# Side-chain chemistry at a nanobody interface with MntR

The helical surface of the bacterial transcriptional regulator MntR poses a mixed chemical problem. Leucines lie among glutamates and lysines, so a binder must cover nonpolar patches while finding partners for charges of both signs.

Target sequence: MGECVSSNESMEMYLETIYLLEKSNGHAHSVDIGKELGVTKASVTKATKHLKEDGYIIKEPYGSINLTKKGRELSKSIYKKHKIITLYLEHTLKVTTKVAEENACRLEHVLTDELFDAICRYLNSNNIKTSF

Starting nanobody sequence: QVQLVESGGGLVQPGGSLRLSCAASRSISILRETGWYRQAPGKERESVASHYLTVGPRYADSVKGRFTISRDNAKNTVYLQMNSLKPEDTAVYYCTTRSLFGRSESWGQGTQVTVSS

Modelled complex:
């Protein structure tokens, strides 16, 4: 059994963090991103450079960071997946919300679109509220 | 690390009400989970109420309809409104938080709630 690639934070975890900080405070700062992810300032700087190059964020003066339209749409999609997977696990498998939340947090980055769409169809056909 | 300080516990008669407060040392607005656990003498610690960032509040069956969790993000404070208190609610109540990706978990020192006639 081989170990997978590096334990570095995924792009999606950074985007989700930036999205939530932006919603809460109007923008995100590198220090807060590092705090939430438990990573060094150097790691945040490296990751945000790549996110800027890929068109997901804009860097503003004094370390302020905001999402582009492209970045915000992707980040909202990731957050929506978190909610839907949590509800699915909670309602169908009857696990505690704590267990559902933890596993949804892990699954939201790896679930294929086909499986996610199937989960959404299941919840809708069972009248489980997914809007928030 | 988040420091959490509970307050509002005390002695109350059955049927009474109490409101617990938990002051956090940092912003709570994007924490994955903020919540309350309790531990009665001789029993294991159990979840009472939690607020999850994505899905909102959840309650133990034993307190549904009587307890309400709420948050004031501007004050970095989590509340537990406890109504229609019963002797079975007697316990030390702990405020808890978990970070956005679950990498850290914080607990307060606890506040005693005693429901007795």

All structures and binding outcomes were computational estimates, and none was measured. Numbering is sequential along each chain and follows no antibody scheme. MntR residues are marked as the target's; all others belong to the binder.

## 1. R58Y and R98K

Together, R58Y and R98K weakened predicted binding relative to the starting design. In CDR2, R58 had formed a salt bridge with target E90 and rested against target T97, while R98 in CDR3 lay near the like-charged target K98. The variant could not be placed reliably, but tyrosine's lack of charge may have cost the bridge. The starting design was kept.

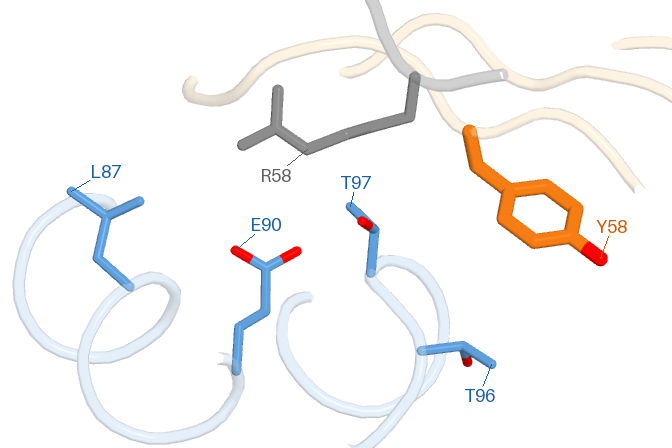
R58Y beside target L87, E90, T96 and T97, with the old side chain gray, the new one orange and target residues blue. In every panel, a dashed line is a polar contact in that particular model; the text follows the consensus of the predictions, so the two can differ.

## 2. P57T and S99D

P57T and S99D left the modelled stability of the complex about the same. Neither position, in CDR2 and CDR3 respectively, touched the target consistently before or after mutation, which probably explained the tolerance. A new hydrogen bond from R32 to target H82 brought no evident benefit, and the mutations were not retained.

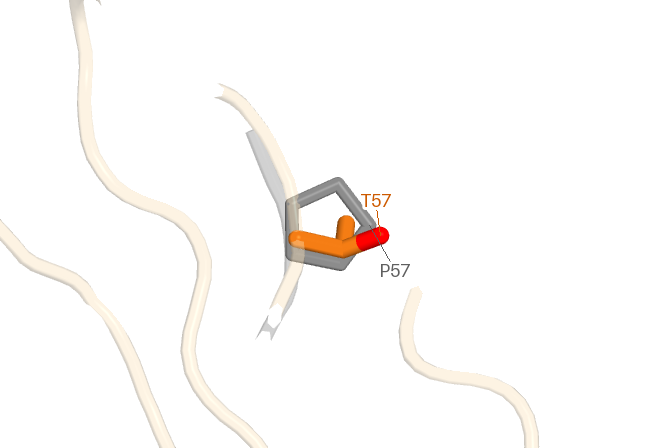
P57T, with no target residue near enough to be drawn.

## 3. T54S, R58N and R103H

With T54S, R58N and R103H, the binder was predicted to hold the target less firmly. T54 in CDR2 had nestled against target Y79, H82 and K83 and hydrogen-bonded to target E101, while R103 in CDR3 had bonded to the backbone of target L37. The new binding geometry was uncertain. Losing threonine's methyl group, the charge of R58 or the reach of R103 could each have contributed, and the mutations were dropped.

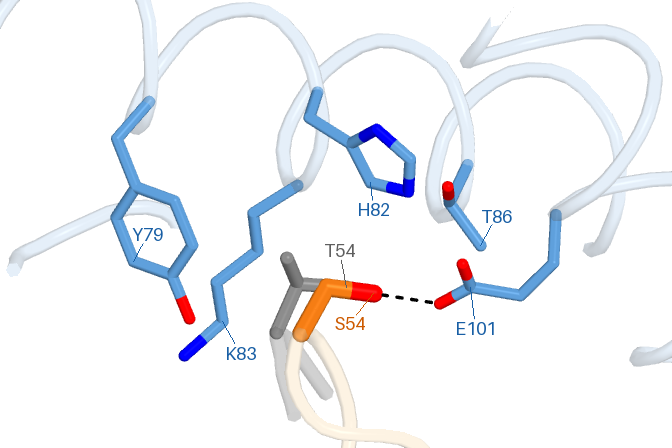
T54S among target Y79, H82, K83, T86 and E101.

## 4. Y52V, L53F and R98K

The Y52V, L53F and R98K variant was expected to bind far less tightly than the starting design. In CDR2, Y52 had covered target T97, K98 and E101 and hydrogen-bonded to the backbone of target K98. L53 had met target L20 and used its backbone to bond with target Y79. No dependable arrangement emerged for this rejected variant, though valine may have covered too little surface, or phenylalanine crowded its site.

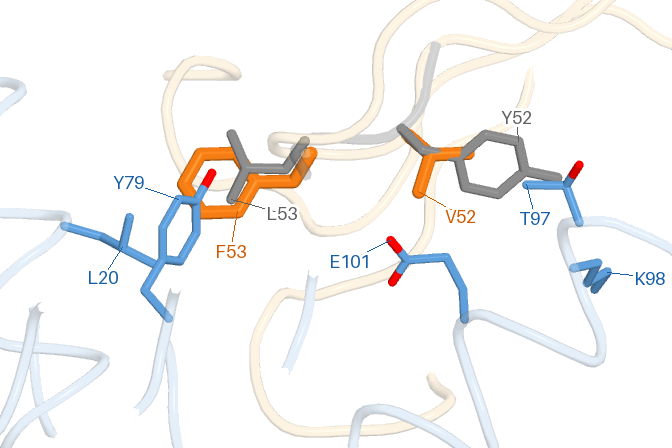
L53F and Y52V, laid onto the earlier design's pose, with target L20, Y79, T97, K98 and E101.

## 5. R32K, T54N and F101I

Carrying R32K, T54N and F101I, the binder formed a much weaker predicted interaction than the starting design. R32 in CDR1 had leaned on target E102, and F101 in CDR3 had contacted target M13, E16, L37 and C105. Reshaping these side chains along with T54 may have disturbed several patches at once, but the model was too uncertain to show how. None of the mutations was kept.

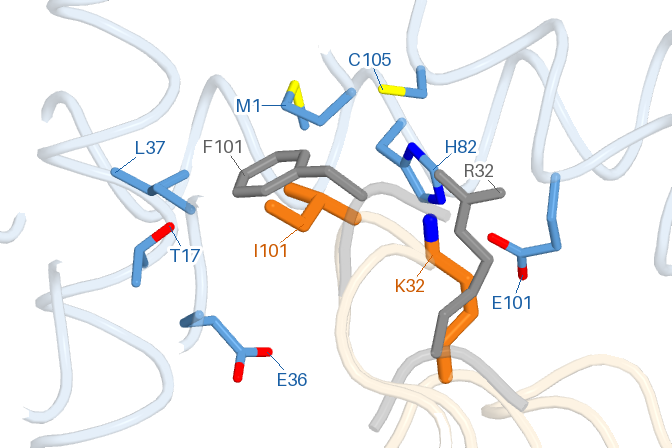
F101I and R32K near target residues including T17, E36, L37, H82, E101 and C105.

## 6. R26Y and F101V

Predicted affinity for the R26Y and F101V variant went down. In CDR1, R26 had formed a salt bridge with target E36, which neutral tyrosine could not reproduce, and valine offered less reach than the F101 ring. Either change might have mattered, although the new contacts could not be assigned. The variant was set aside.

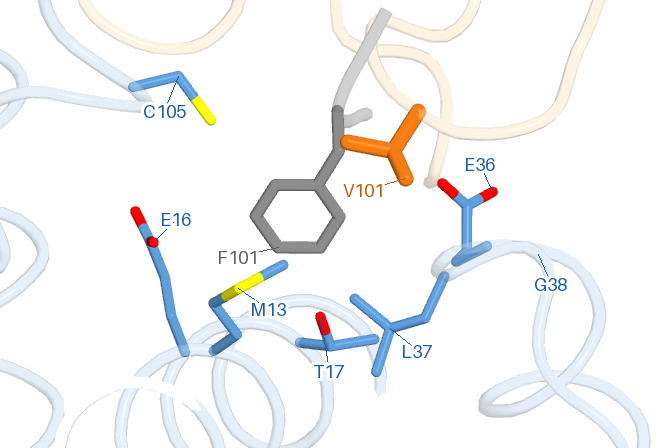
F101V with target M13, E16, T17, E36, L37, G38 and C105.

## 7. T54G and L100G

T54G and L100G weakened computed binding. L100 in CDR3 had lain against target T17 and L20, and T54 against the helix bearing target H82. Glycine removed both side chains and probably loosened the loops, though no trustworthy complex was available to confirm this. The starting design remained in place.

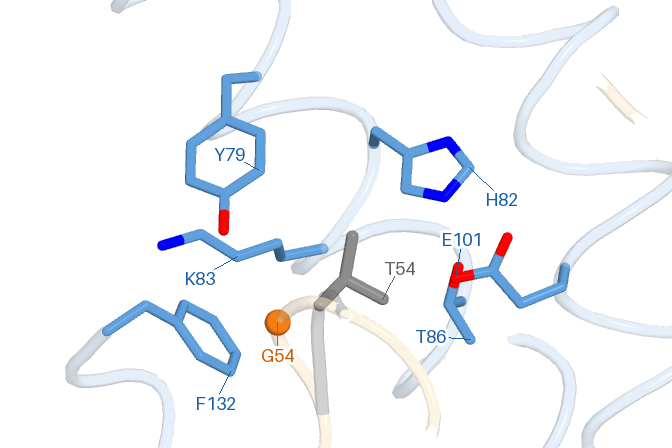
T54G with target Y79, H82, K83, T86, E101 and F132.

## 8. R58K and L100I

R58K and L100I destabilized the modelled complex. Both mutations preserved chemical class, but lysine lacks the broad guanidinium group that had faced target E90, and isoleucine branches closer to the backbone than the leucine that had met target L20. Shape may therefore have mattered, although the variant's placement was unresolved. The pair was discarded.

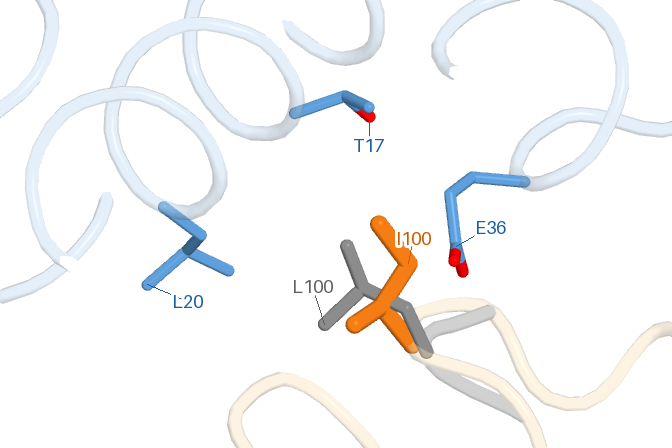
L100I beside target T17, L20 and E36.

## 9. L100R and F101N

With L100R and F101N, the binder was predicted to hold the target more firmly. R100 gave up leucine's contact with target T17 but kept target L20, reached target E36 and formed a salt bridge with target E16. N101 exchanged broad aromatic packing for contact with target L37 and a hydrogen bond to its backbone, while R103 lost its own bond there. R32 also gained a salt bridge with target E102.

Arginine plausibly suited this patch because its aliphatic stem could cover leucine while its tip paired with glutamate, although neither mutation was tested alone. This became the best design so far.

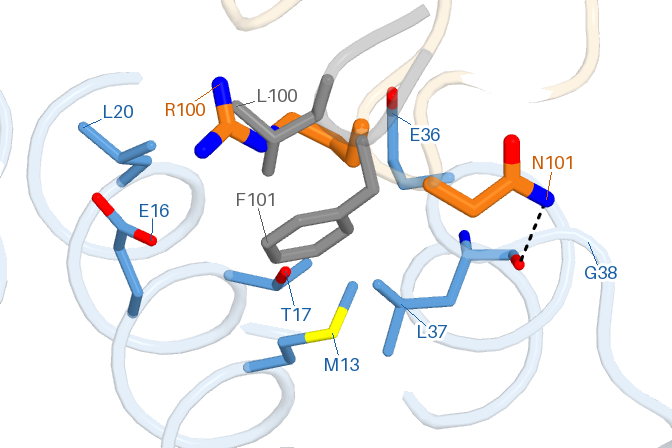
F101N and L100R with target M13, E16, T17, L20, E36, L37 and G38.

## 10. T54Y and G102I

The T54Y and G102I variant was expected to bind more tightly than design 9. Y54 preserved threonine's packing against target Y79, H82 and K83 and extended to target E16, touching it and forming a hydrogen bond. In CDR3, I102 only grazed target C4 and E102, where glycine had made no lasting contact. R100 gained a main-chain hydrogen bond with target E36 and contact with target L37, whereas R32 lost its salt bridge and L53 its backbone bond.

Tyrosine's longer, polar-tipped side chain offered a likely explanation, but its contribution was not isolated. Both mutations were carried forward.

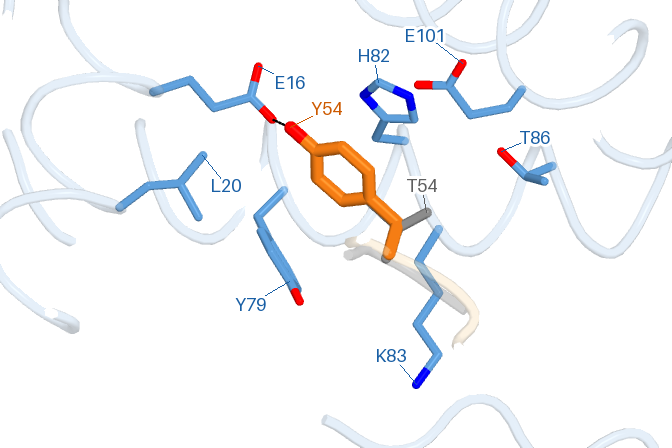
T54Y among target E16, L20, Y79, H82, K83, T86 and E101.

## 11. Y52F and R98H

Carrying Y52F and R98H, the binder formed a weaker predicted interaction than design 10. F52 covered target T97, K98 and E101 as tyrosine had. R98 had by now packed against target K98 and formed a salt bridge with target E101, whereas the shorter, largely neutral H98 merely brushed that lysine. Losing this bridge, along with contacts from R100 and N101 to target L37, may have outweighed a new salt bridge from E33 to target K98. Design 10 was kept.

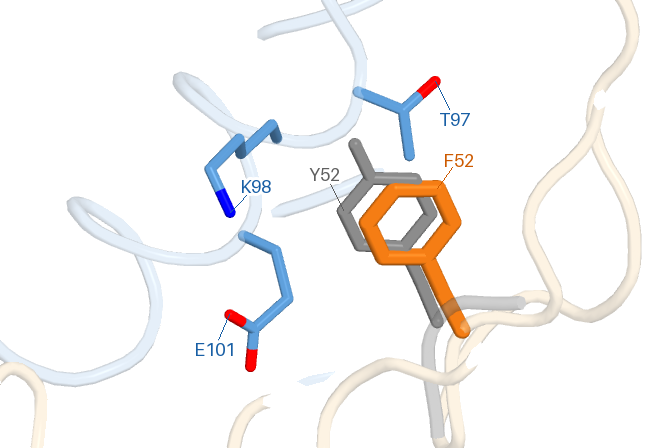
Y52F beside target T97, K98 and E101.

## 12. L31F, S99D and S104R

Predicted affinity for the L31F, S99D and S104R variant went up. Positions 31 in CDR1 and 99 in CDR3 only skimmed target E36, before and after. R104 in CDR3 hydrogen-bonded to the backbone of target K35, whereas serine had lacked a stable partner. Arginine's reach may have helped, although the mutations were not separated. The gain came despite R103 approaching the like-charged target R106 and R100 leaving target L37. All three mutations entered the best design so far.

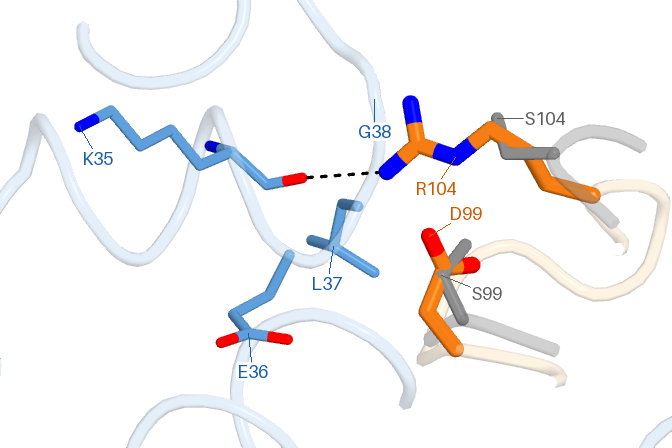
S104R and S99D near target K35, E36, L37 and G38.

## 13. R100S, I102W and R103Y

R100S, I102W and R103Y weakened predicted binding relative to design 12. S100 hydrogen-bonded to target E36 but lost the salt bridge with target E16 and contact with target L20. I102 had settled against target E102, C105 and R106, whereas W102 bonded to the backbone of target L37. Y103 escaped the like-charge pairing and hydrogen-bonded to target E101, but Y52 and R98 lost their hold on that glutamate. The new bonds apparently did not repay these losses, and the variant was dropped.

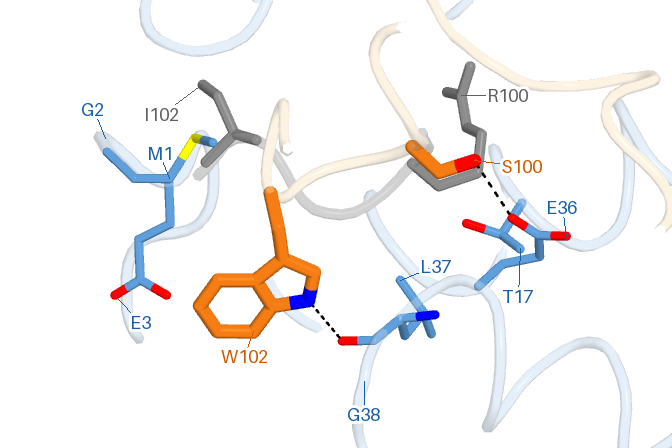
I102W and R100S near target residues including T17, E36, L37 and G38.

## 14. I30L and F31M

I30L and F31M greatly destabilized the modelled complex. In CDR1, L30 met target L20, L21 and E36 just as isoleucine had, and M31 lost only a glancing contact. Farther away, hydrogen bonds from Y54 to target H82 and from N101 to target E36 disappeared, while R100 gained one to target T17. The local contacts did not explain so large a decline, though altered branching might have shifted the binder. Design 12 was retained.

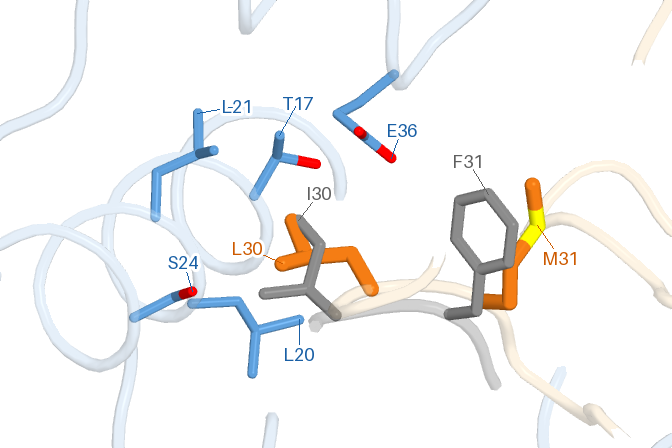
I30L and F31M with target T17, L20, L21, S24 and E36.

## 15. R58H and I102R

With R58H and I102R, the binder was predicted to hold the target less firmly. H58 still touched target T97 but lost the salt bridge with target E90. R102 stayed against target C105 and R106 and paired with target E9, at the price of placing positive charge beside target R106. The lost bridge and this repulsion may have outweighed the gains, which included a salt bridge from R32 to target E102. Neither mutation was kept.

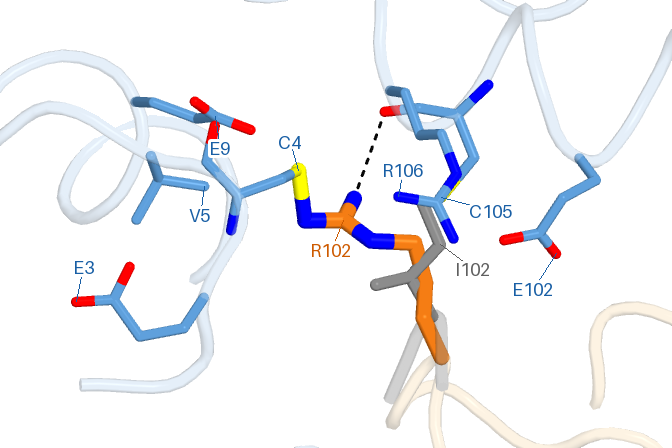
I102R among target E3, C4, V5, E9, E102, C105 and R106.

## 16. I30L, Y52N and R98H

The I30L, Y52N and R98H variant was expected to bind far less tightly than design 12. L30 kept isoleucine's partners, but N52 lost tyrosine's packing and hydrogen bond with target K98. H98 hydrogen-bonded to that lysine while forfeiting the salt bridge with target E101. L53, R58 and N101 also lost contacts, suggesting a wider loosening of the interface. The variant was rejected.

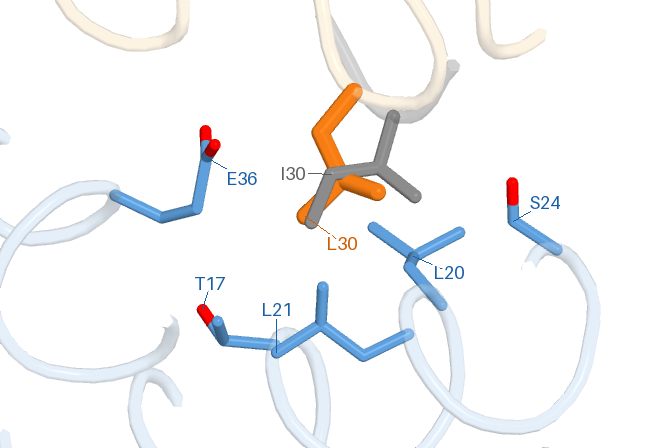
I30L beside target T17, L20, L21, S24 and E36.

## The final design and what the target favored

Design 12 was the best overall, carrying L31F, T54Y, S99D, L100R, F101N, G102I and S104R. Its predicted binding was far better than that of the starting nanobody, and its interface was modelled with moderate confidence.

Final sequence: QVQLVESGGGLVQPGGSLRLSCAASRSISIFRETGWYRQAPGKERESVASHYLYVGPRYADSVKGRFTISRDNAKNTVYLQMNSLKPEDTAVYYCTTRDRNIRRESWGQGTQVTVSS

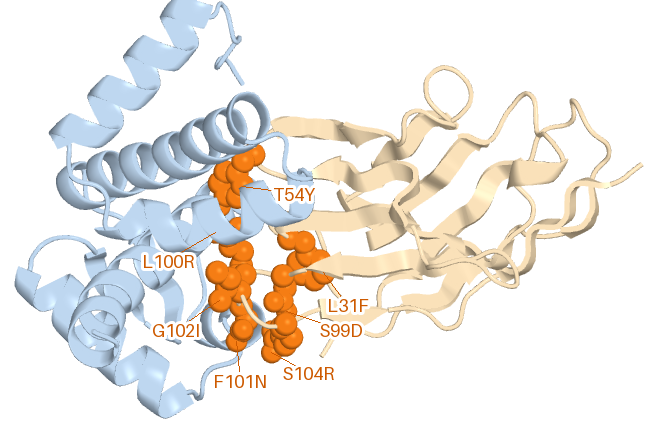
The whole final complex, with the target pale blue, the binder pale orange and side chains that differ from the start as orange spheres.

The predictions favored side chains that combined packing with a polar tip. Tyrosine at 54 spanned target Y79, H82, K83 and E16, and tyrosine at 52 covered target T97, K98 and E101. Arginines at 26, 58, 98 and 100 paired with target E36, E90, E101 and E16, respectively, and R32 also engaged target E101. Aliphatic residues supplied the nonpolar cover: I30 and L53 at target L20, V55 at target T86 and L87, and I102 around target C105. N101 and R104 offered hydrogen bonds to the target backbone from K35 to L37.

Because mutations always came in groups, preferences at single positions remained inferences. Within that limit, the predictions argued against replacing R58 or R98, even with lysine, and against exchanging Y52, putting leucine at 30, or placing tryptophan or arginine at 102. They favored keeping these anchors and avoiding short side chains at 54 and 100, where tyrosine and arginine could both cover the target's helices and reach its E16.